Designing a nanobody against Babesia prefoldin subunit 6

Target, prefoldin subunit 6 from Babesia (possibly a single domain): MEALVVEVNALRQQYRDVAAAHSQLLTQQNECTTELEILEDDAKIYKSTGPILTTQSKSDAMMTITKRMEYIAAELEKKSDAMTSLQKSIEDKCRKLDASSAQQNIARSN

Starting nanobody, numbered sequentially along the chain: QVQLQESGGGLVQAGGSLRLSCAASGSDFIIDMMGWYRQAPGKQRELVAAIFPSGTTSYANSVKGRFTISRDNAANTVYLQMNSLKPEDTAVYYCNVIADDEDVGFGRYWGQGTQVTVSS

The two are predicted to dock like this:
């Protein structure tokens, strides 16, 4: 009974930590999306010019952002899976705790 | 220059489904990230889903579990399967790719958009 309560509380803390990390990743994803949207890409302008960024410089920036977005997307999936798994574990242990509590209540009723 | 053509939009009742397609065409290009954006009247354009060359996917929280993005690399085509549609999904949906086009260069390319309208 006591050990089961400790386990449930530890799992709930783990869930909160993962959820916080997931929220931070969502913020980072939005920032990457914004950075990507700010980058205008018109190869005619870059090919014809001296007055703007080189095509190579713009390409490097976009490639860096897309690789970061891919990493963040993969991390978000991992955190979502962990949250789902933790929710199931918490539910299962709470079910056991309820069953144990019902047994104790029956014994105490005399 | 890479050109994008969306299809599959239309009018559908709430709870229904639509499948959007976007084919990239042109000569001498290599596609990286593919995605779908949407813009509802009076709102900013927002990312709905993205799929990377690795197959990794990303979804806006509002569509997670209802929408599925996929790509056919041989056909240079990206798809969006939209299930359990809600009136708030009503928007113009834009195909977007990041690609290296030999004539225009590495950049971000947009389709013309396809209207999706979800009635209650």

Every structure and every effect on binding described here is computed rather than measured.

1. What happens when the binder's CDR3 loop takes I98L and R108H? Both original residues rest against target L36 and M62, and I98 also reaches target T66. Result: The variant ranks lower than the starting design, which remains the current lead. It has no reliable placement on the target, so contacts cannot explain the loss. Leucine branches differently from isoleucine, and histidine is shorter than arginine and mostly uncharged; either difference could matter.

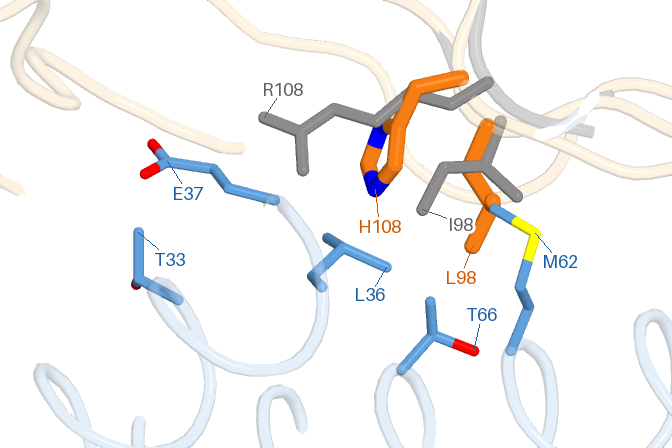
R108H and I98L overlaid on the earlier pose, with old side chains gray, new ones orange, and target T33, L36, E37, M62 and T66 blue. In every panel, a dashed line is a polar contact in that particular model; the text counts only contacts that most of the models share.

2. How do T56E in CDR2 and F106W in CDR3 fare? Binder T56 lies against target A73 and A74, while F106 covers target S59, M62 and M63. Result: The ranking is about level, and neither mutation is kept. The nanobody sits differently, with W106 against target V5, V8 and L97. Its E56 forms a salt bridge with target R95 but approaches the like charge of target E91. Similar ranks can therefore conceal different interfaces.

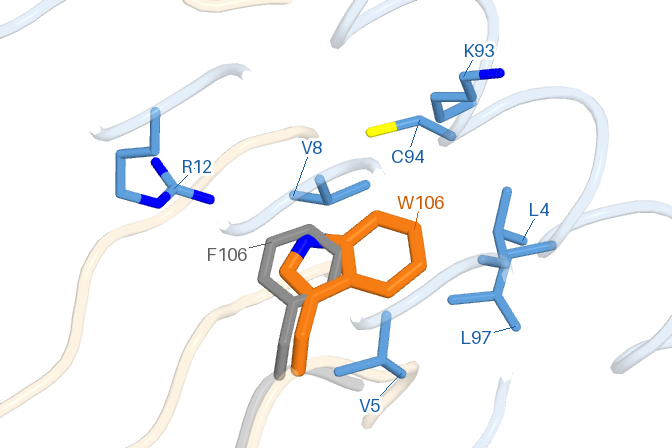
F106W, with the old binder overlaid on the new pose, near target V5, V8 and L97.

3. What about T56H with D103W and V104R? The threonine contacts target A73 and A74, whereas the two CDR3 residues have no steady partner. Result: This set comes out behind in the prediction and is dropped. No dependable pose emerges. All three side chains grow, so crowding is possible, but the cause is unresolved.

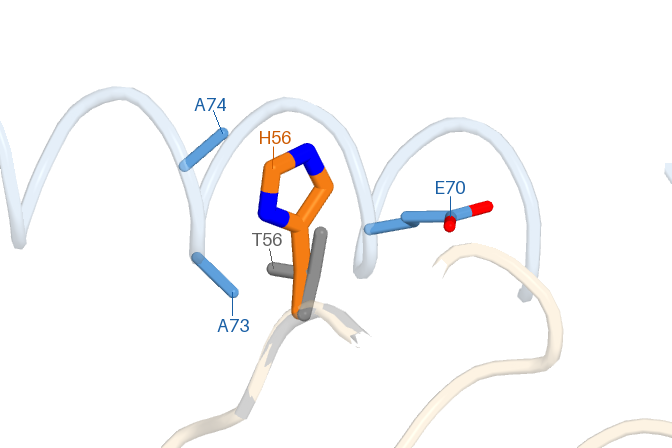
T56H overlaid on the earlier pose beside target E70, A73 and A74.

4. Suppose we pair M33I in CDR1 with S58W in CDR2? Binder M33 leans on target M69, and S58 hydrogen-bonds to target Q29. Result: Computed binding goes down, and the starting design stays. The variant's position is uncertain. Tryptophan may be too bulky to replace a small hydroxyl partner, or isoleucine may lack methionine's flexible reach.

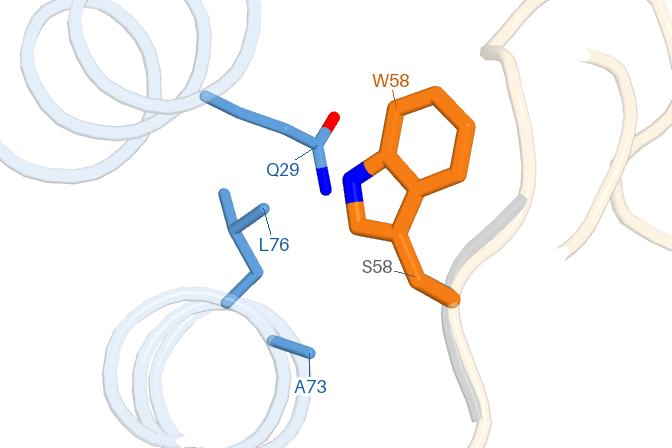
S58W overlaid on the earlier pose beside target Q29, A73 and L76.

5. What does F106W do alongside G105S? Binder G105 makes no consistent contact, and F106 sits on target S59, M62 and M63. Result: The pair underperforms in silico and is discarded. With no trustworthy pose, we can only suggest that the larger ring fits poorly or that losing glycine restricts the loop.

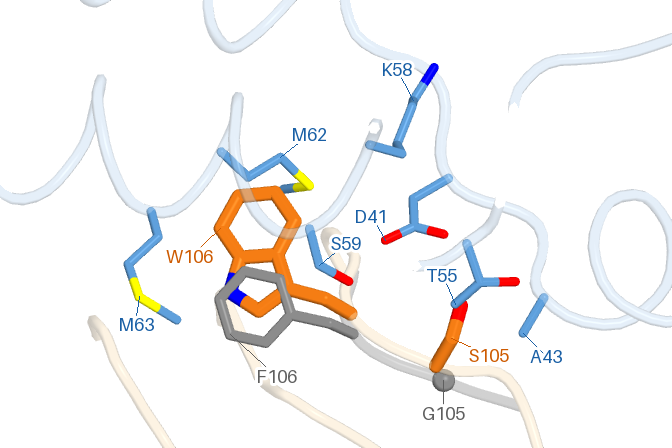
F106W and G105S overlaid on the earlier pose near target T55, S59, M62 and M63.

6. And if the mutations are V104T and F106V? Binder V104 has no regular partner, while F106 again starts on target S59, M62 and M63. Result: This is a predicted gain, and both mutations enter the current lead. V106 keeps those neighbours and adds a backbone hydrogen bond to target S59; T104 grazes target T55 and S59. Salt bridges also appear from binder R45 to target E40 and from binder R108 to target E37. A compact hydrophobic side chain may let the loop settle closer, though the two mutations' contributions cannot be separated.

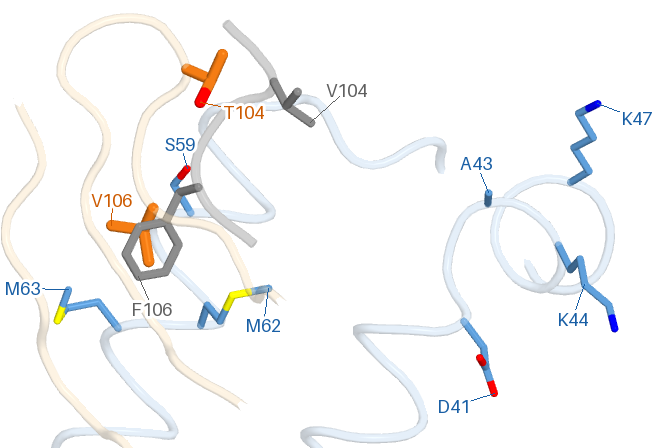
F106V and V104T with target residues including S59, M62 and M63.

7. What follows from the hydrophobic replacements D32F and S54I? Binder D32, in CDR1, only brushes target M63 and T66, while S54, in CDR2, hydrogen-bonds to target E70. Result: The variant ranks far lower and is set aside. It cannot be placed reliably. Isoleucine has no hydroxyl to offer the glutamate, a plausible cost, although the bulky phenylalanine may contribute too.

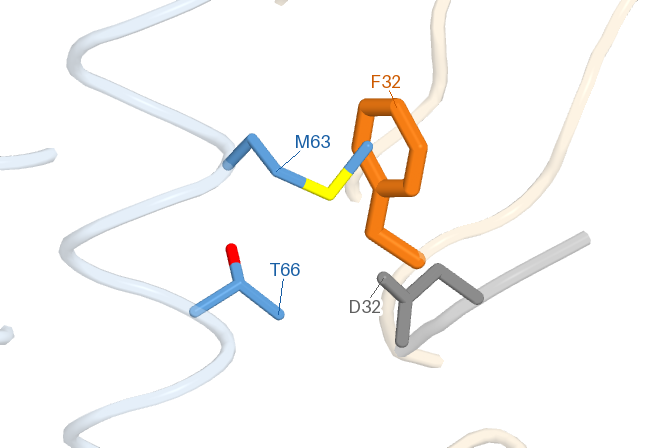
D32F beside target M63 and T66.

8. Where do T56M and R108T take the design? Binder T56 meets target A73 and A74. R108 lies along target L36 and M62, hydrogen-bonds to that leucine's backbone, and forms salt bridges with target E37 and E40. Result: A large predicted loss leaves the current lead unchanged. No clear pose is found. Threonine is probably too short to reach the acidic residues, and methionine may crowd the alanines.

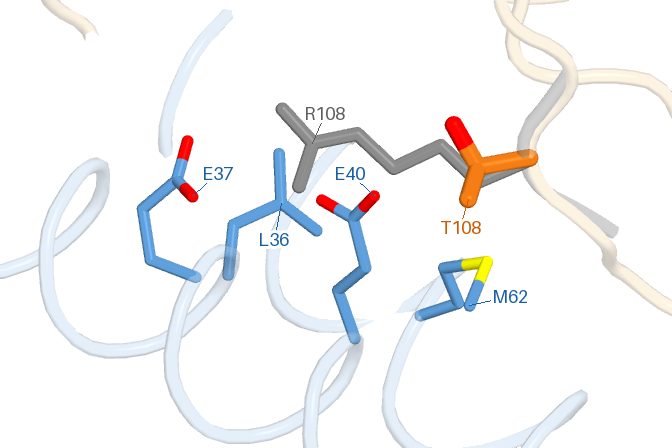
R108T overlaid on the earlier pose beside target L36, E37, E40 and M62.

9. How does CDR2 respond to T57K and S58T? Binder T57 skims target A73, and S58 shares a hydrogen bond with target Q29. Result: The pair comes out ahead in the prediction and is carried forward. K57 still only skims target A73, but T58 now presses against it while keeping the bond to target Q29. Threonine's extra methyl group plausibly adds packing without sacrificing the hydroxyl, though it is not tested alone. The gain comes despite losing both salt bridges acquired in trial 6 and the contact between binder I98 and target M62.

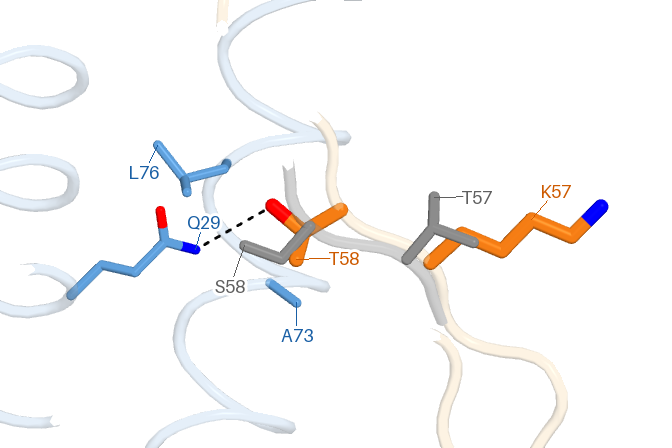
S58T and T57K beside target Q29, A73 and L76.

10. What would you expect from F52Y, G105R and V106A? Binder F52, in CDR2, rests on target M69 and E70, and G105 just reaches target S59. V106 contacts target S59, M62 and M63, with a backbone hydrogen bond to the serine. Result: Computed binding drops sharply, and none is kept. The model offers no credible arrangement. Alanine may leave the methionine patch underfilled, while the added hydroxyl or the arginine could be hard to accommodate.

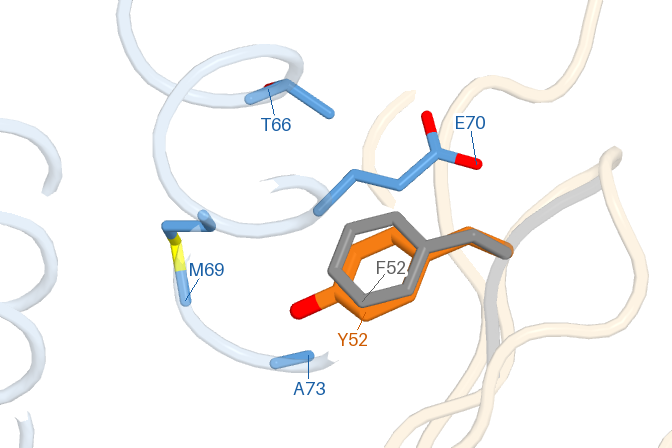
F52Y overlaid on the earlier pose beside target T66, M69, E70 and A73.

11. What if CDR3 receives two glutamines, I98Q and V106Q? Binder I98 touches target L36 and T66, and V106 occupies the patch at target S59, M62 and M63. Result: The variant falls far behind in the prediction and is dropped. Q98 hydrogen-bonds to target T66 but leaves target L36. Q106 keeps the backbone bond to target S59 but packs only against target M62. Binder M33 also loses target M69, and framework W110 loses target E40. A new hydrogen bond apparently cannot repay this much lost contact.

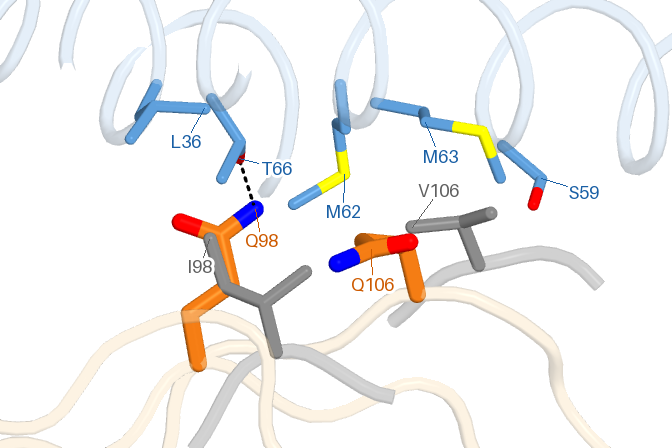
V106Q and I98Q beside target L36, S59, M62, M63 and T66.

12. How do K57R and I98K compare with the current lead? Binder K57 has only a glancing contact with target A73, while I98 sits against target L36 and T66. Result: They underperform by a wide margin in silico and are not adopted. The pose is unresolved. Since K57R preserves charge, the likelier problem is lysine's charge arriving in a largely nonpolar spot.

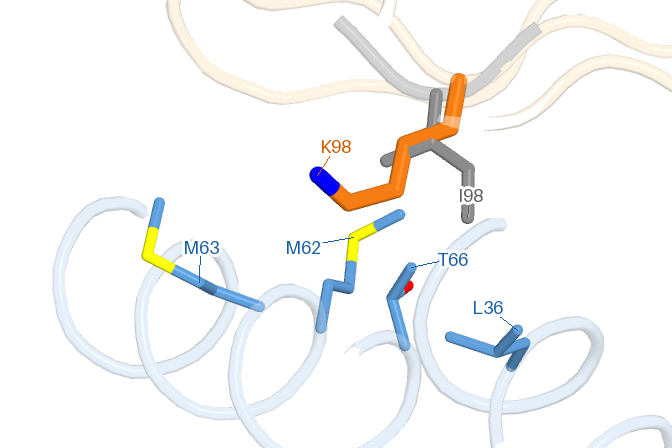
I98K beside target L36, M62, M63 and T66.

13. What comes of G105T and V106I? Binder G105 lightly meets target S59; V106 bonds to that serine through the backbone and nestles against it and target M62 and M63. Result: Predicted binding is essentially unchanged, and the current lead stays. The pose differs, however. T105 contacts target Y46 and K47, while I106 makes backbone-to-backbone hydrogen bonds with them and touches target I38. This tells us little about isoleucine's fit on the methionine patch.

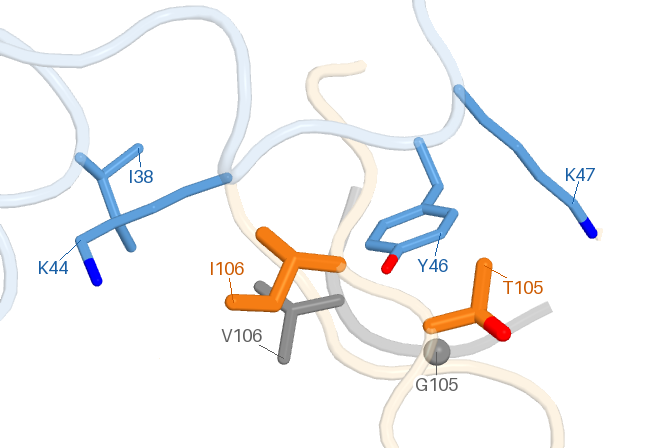
V106I and G105T, with the old binder overlaid on the new pose, near target I38, K44, Y46 and K47.

14. What is the combined effect of M33G, K57I and T104V? Binder M33 lies on target M69, while K57 and T104 make marginal contact with target A73 and T55, respectively. Result: The predicted loss is large, so all three are discarded. No convincing complex forms in the model. Glycine removes the methionine's packing surface and may loosen CDR1, but the other mutations could share responsibility.

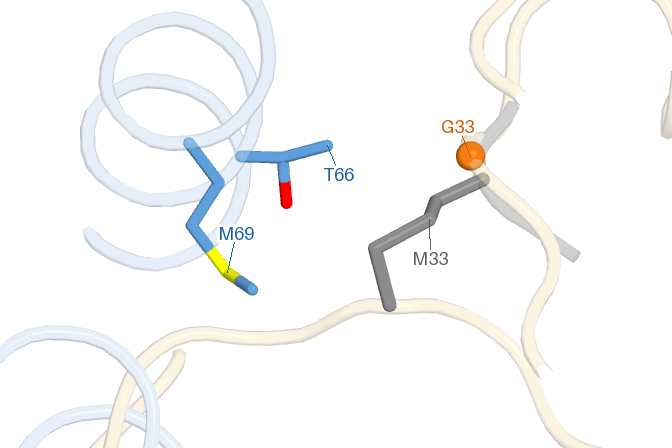
M33G overlaid on the earlier pose beside target T66 and M69.

15. How about I30T and D32L in CDR1, together with R108Q? Binder I30 has no lasting contact, and D32 brushes target M63 and T66. R108 runs along target L36 and M62 and forms a salt bridge with target E40. Result: The variant outperforms the current lead in silico and replaces it. L32 packs against target M63, Q108 hydrogen-bonds to target E40 while retaining target M62, and framework L47 gains target T33. Binder T30 still has no steady partner. Leucine probably suits a methionine neighbour better than aspartate does, and glutamine seems long enough to serve the glutamate without a charge. No single mutation can claim the gain.

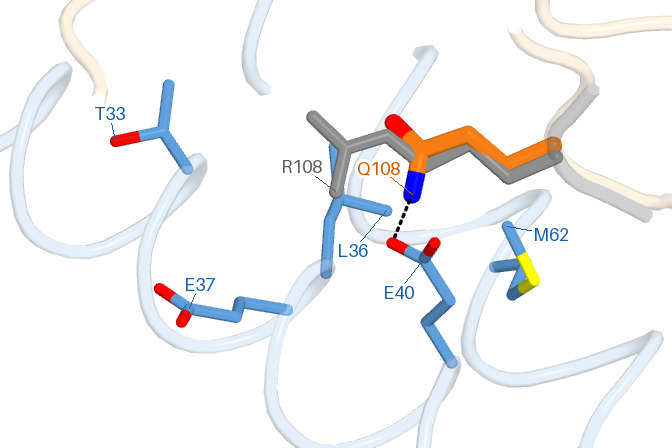
R108Q beside target T33, L36, E37, E40 and M62.

16. What happens to CDR2 with P53G and S54Y? Binder P53 scarcely reaches target E70, to which S54 donates a hydrogen bond. Result: This pair ranks much lower and is left behind. Its placement is unreliable. Glycine may relax a turn that proline holds, and tyrosine carries its hydroxyl much farther out than serine does.

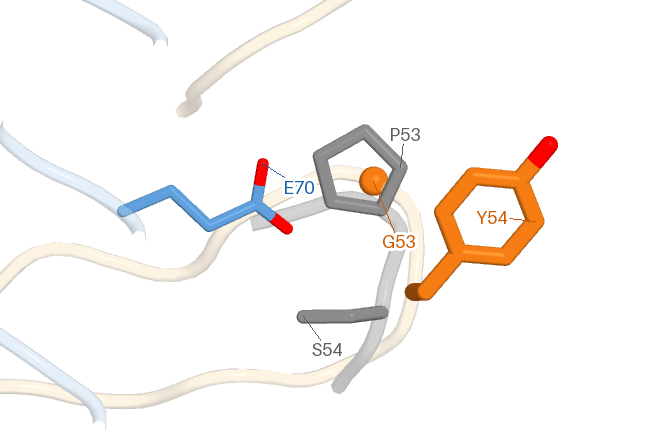
S54Y and P53G overlaid on the earlier pose beside target E70.

17. Where do S54E and I98L land? Binder S54 is hydrogen-bonded to target E70, and I98 contacts target L36 and T66. Result: Computed binding goes down steeply, and the current lead holds. There is no dependable pose to inspect, but a glutamate facing target E70 would be expected to repel it. I98L also features in trial 1, hinting that branching matters, although it is never tested alone.

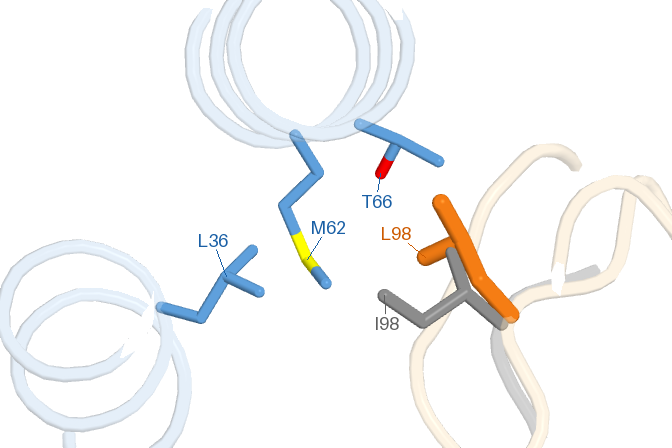
I98L overlaid on the earlier pose beside target L36, M62 and T66.

18. What do L32Q and I98D bring? Binder L32 rests on target M63, and I98 on target L36 and T66. Result: They come out far behind in the prediction and are not retained. The model settles on no clear arrangement. Both mutations put polar groups at hydrophobic contacts, where shedding water is probably costly, especially for aspartate.

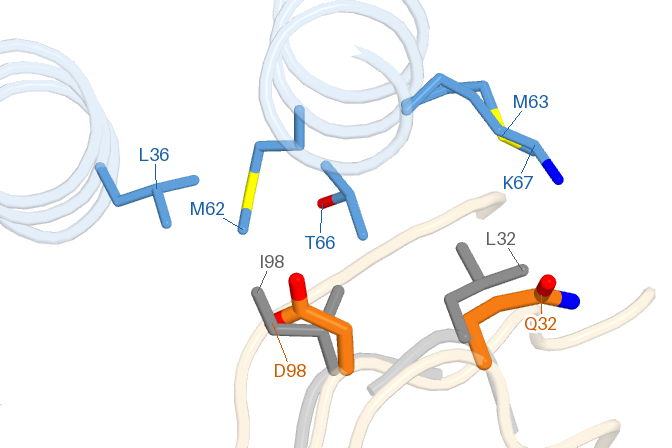
I98D and L32Q overlaid on the earlier pose beside target L36, M62, M63, T66 and K67.

19. How does the design take S54N, I98Q and G107Y? Binder S54 bonds to target E70, I98 meets target L36 and T66, and G107 in CDR3 grazes target M62. Result: The variant underperforms heavily in silico and is dropped. The pose shifts. N54 touches target E70 without the hydrogen bond, and Y107 still only grazes target M62. As in trial 11, Q98 bonds to target T66 but gives up target L36, and binder M33 loses target M69. The repetition suggests that glutamine at 98 disturbs nearby packing.

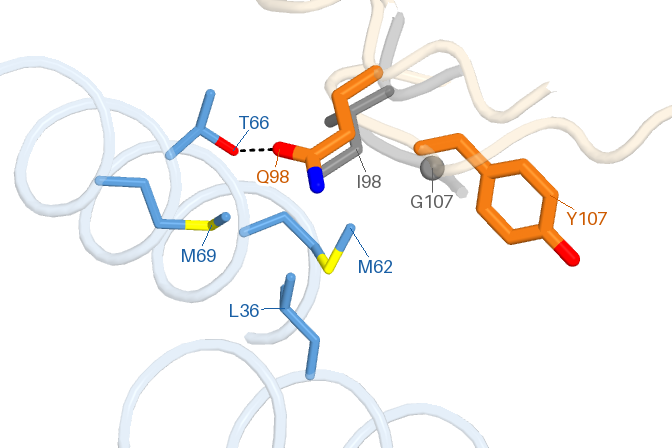
I98Q and G107Y beside target L36, M62, T66 and M69.

The best design overall comes from trial 15 and carries I30T, D32L, T57K, S58T, V104T, F106V and R108Q. It ranks far higher than the start, and its interface is predicted with moderate confidence.

Final nanobody: QVQLQESGGGLVQAGGSLRLSCAASGSDFTILMMGWYRQAPGKQRELVAAIFPSGTKTYANSVKGRFTISRDNAANTVYLQMNSLKPEDTAVYYCNVIADDEDTGVGQYWGQGTQVTVSS

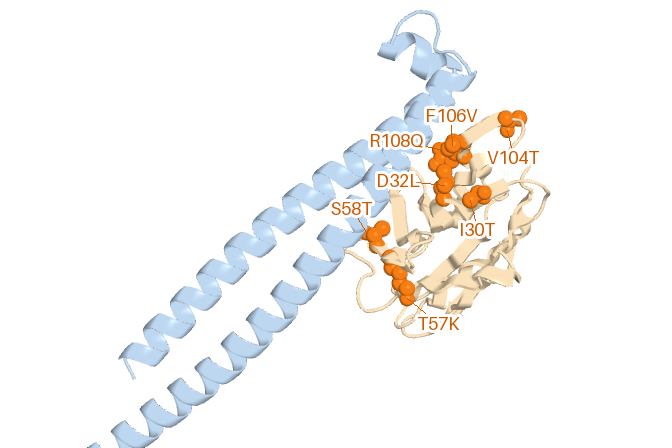
The final complex, with the target pale blue, the binder pale orange, and side chains that differ from the start as orange spheres.

What, then, does this target want from a binder? The predictions favor hydrophobic side chains of moderate size against its helical, methionine-rich surface. Binder L32 meets target M63, M33 meets target M69, I98 meets target L36 and T66, and V106 meets target M62 and M63 while bonding through the backbone to target S59. Binder F52 and T56 extend the packing across target M69, E70, A73 and A74.

Around this core, the predictions favor polar groups of suitable reach: small hydroxyl residues at binder 54 and 58 for target E70 and Q29, and a longer donor such as glutamine or arginine at 108 for target E40. The binder's framework takes part too, with L47 on target Q29 and T33, K64 bonding to target S80, and W110 bonding to target E40.

The predictions argue against polar or charged residues at binder 98, and even leucine there appears only in losing variants. They also disfavor replacing binder S54 or M33, putting alanine or glutamine at 106, and using threonine or histidine at 108; tryptophan at 58 or 106 brings no predicted gain. Because every trial combines mutations, each of these preferences remains an inference.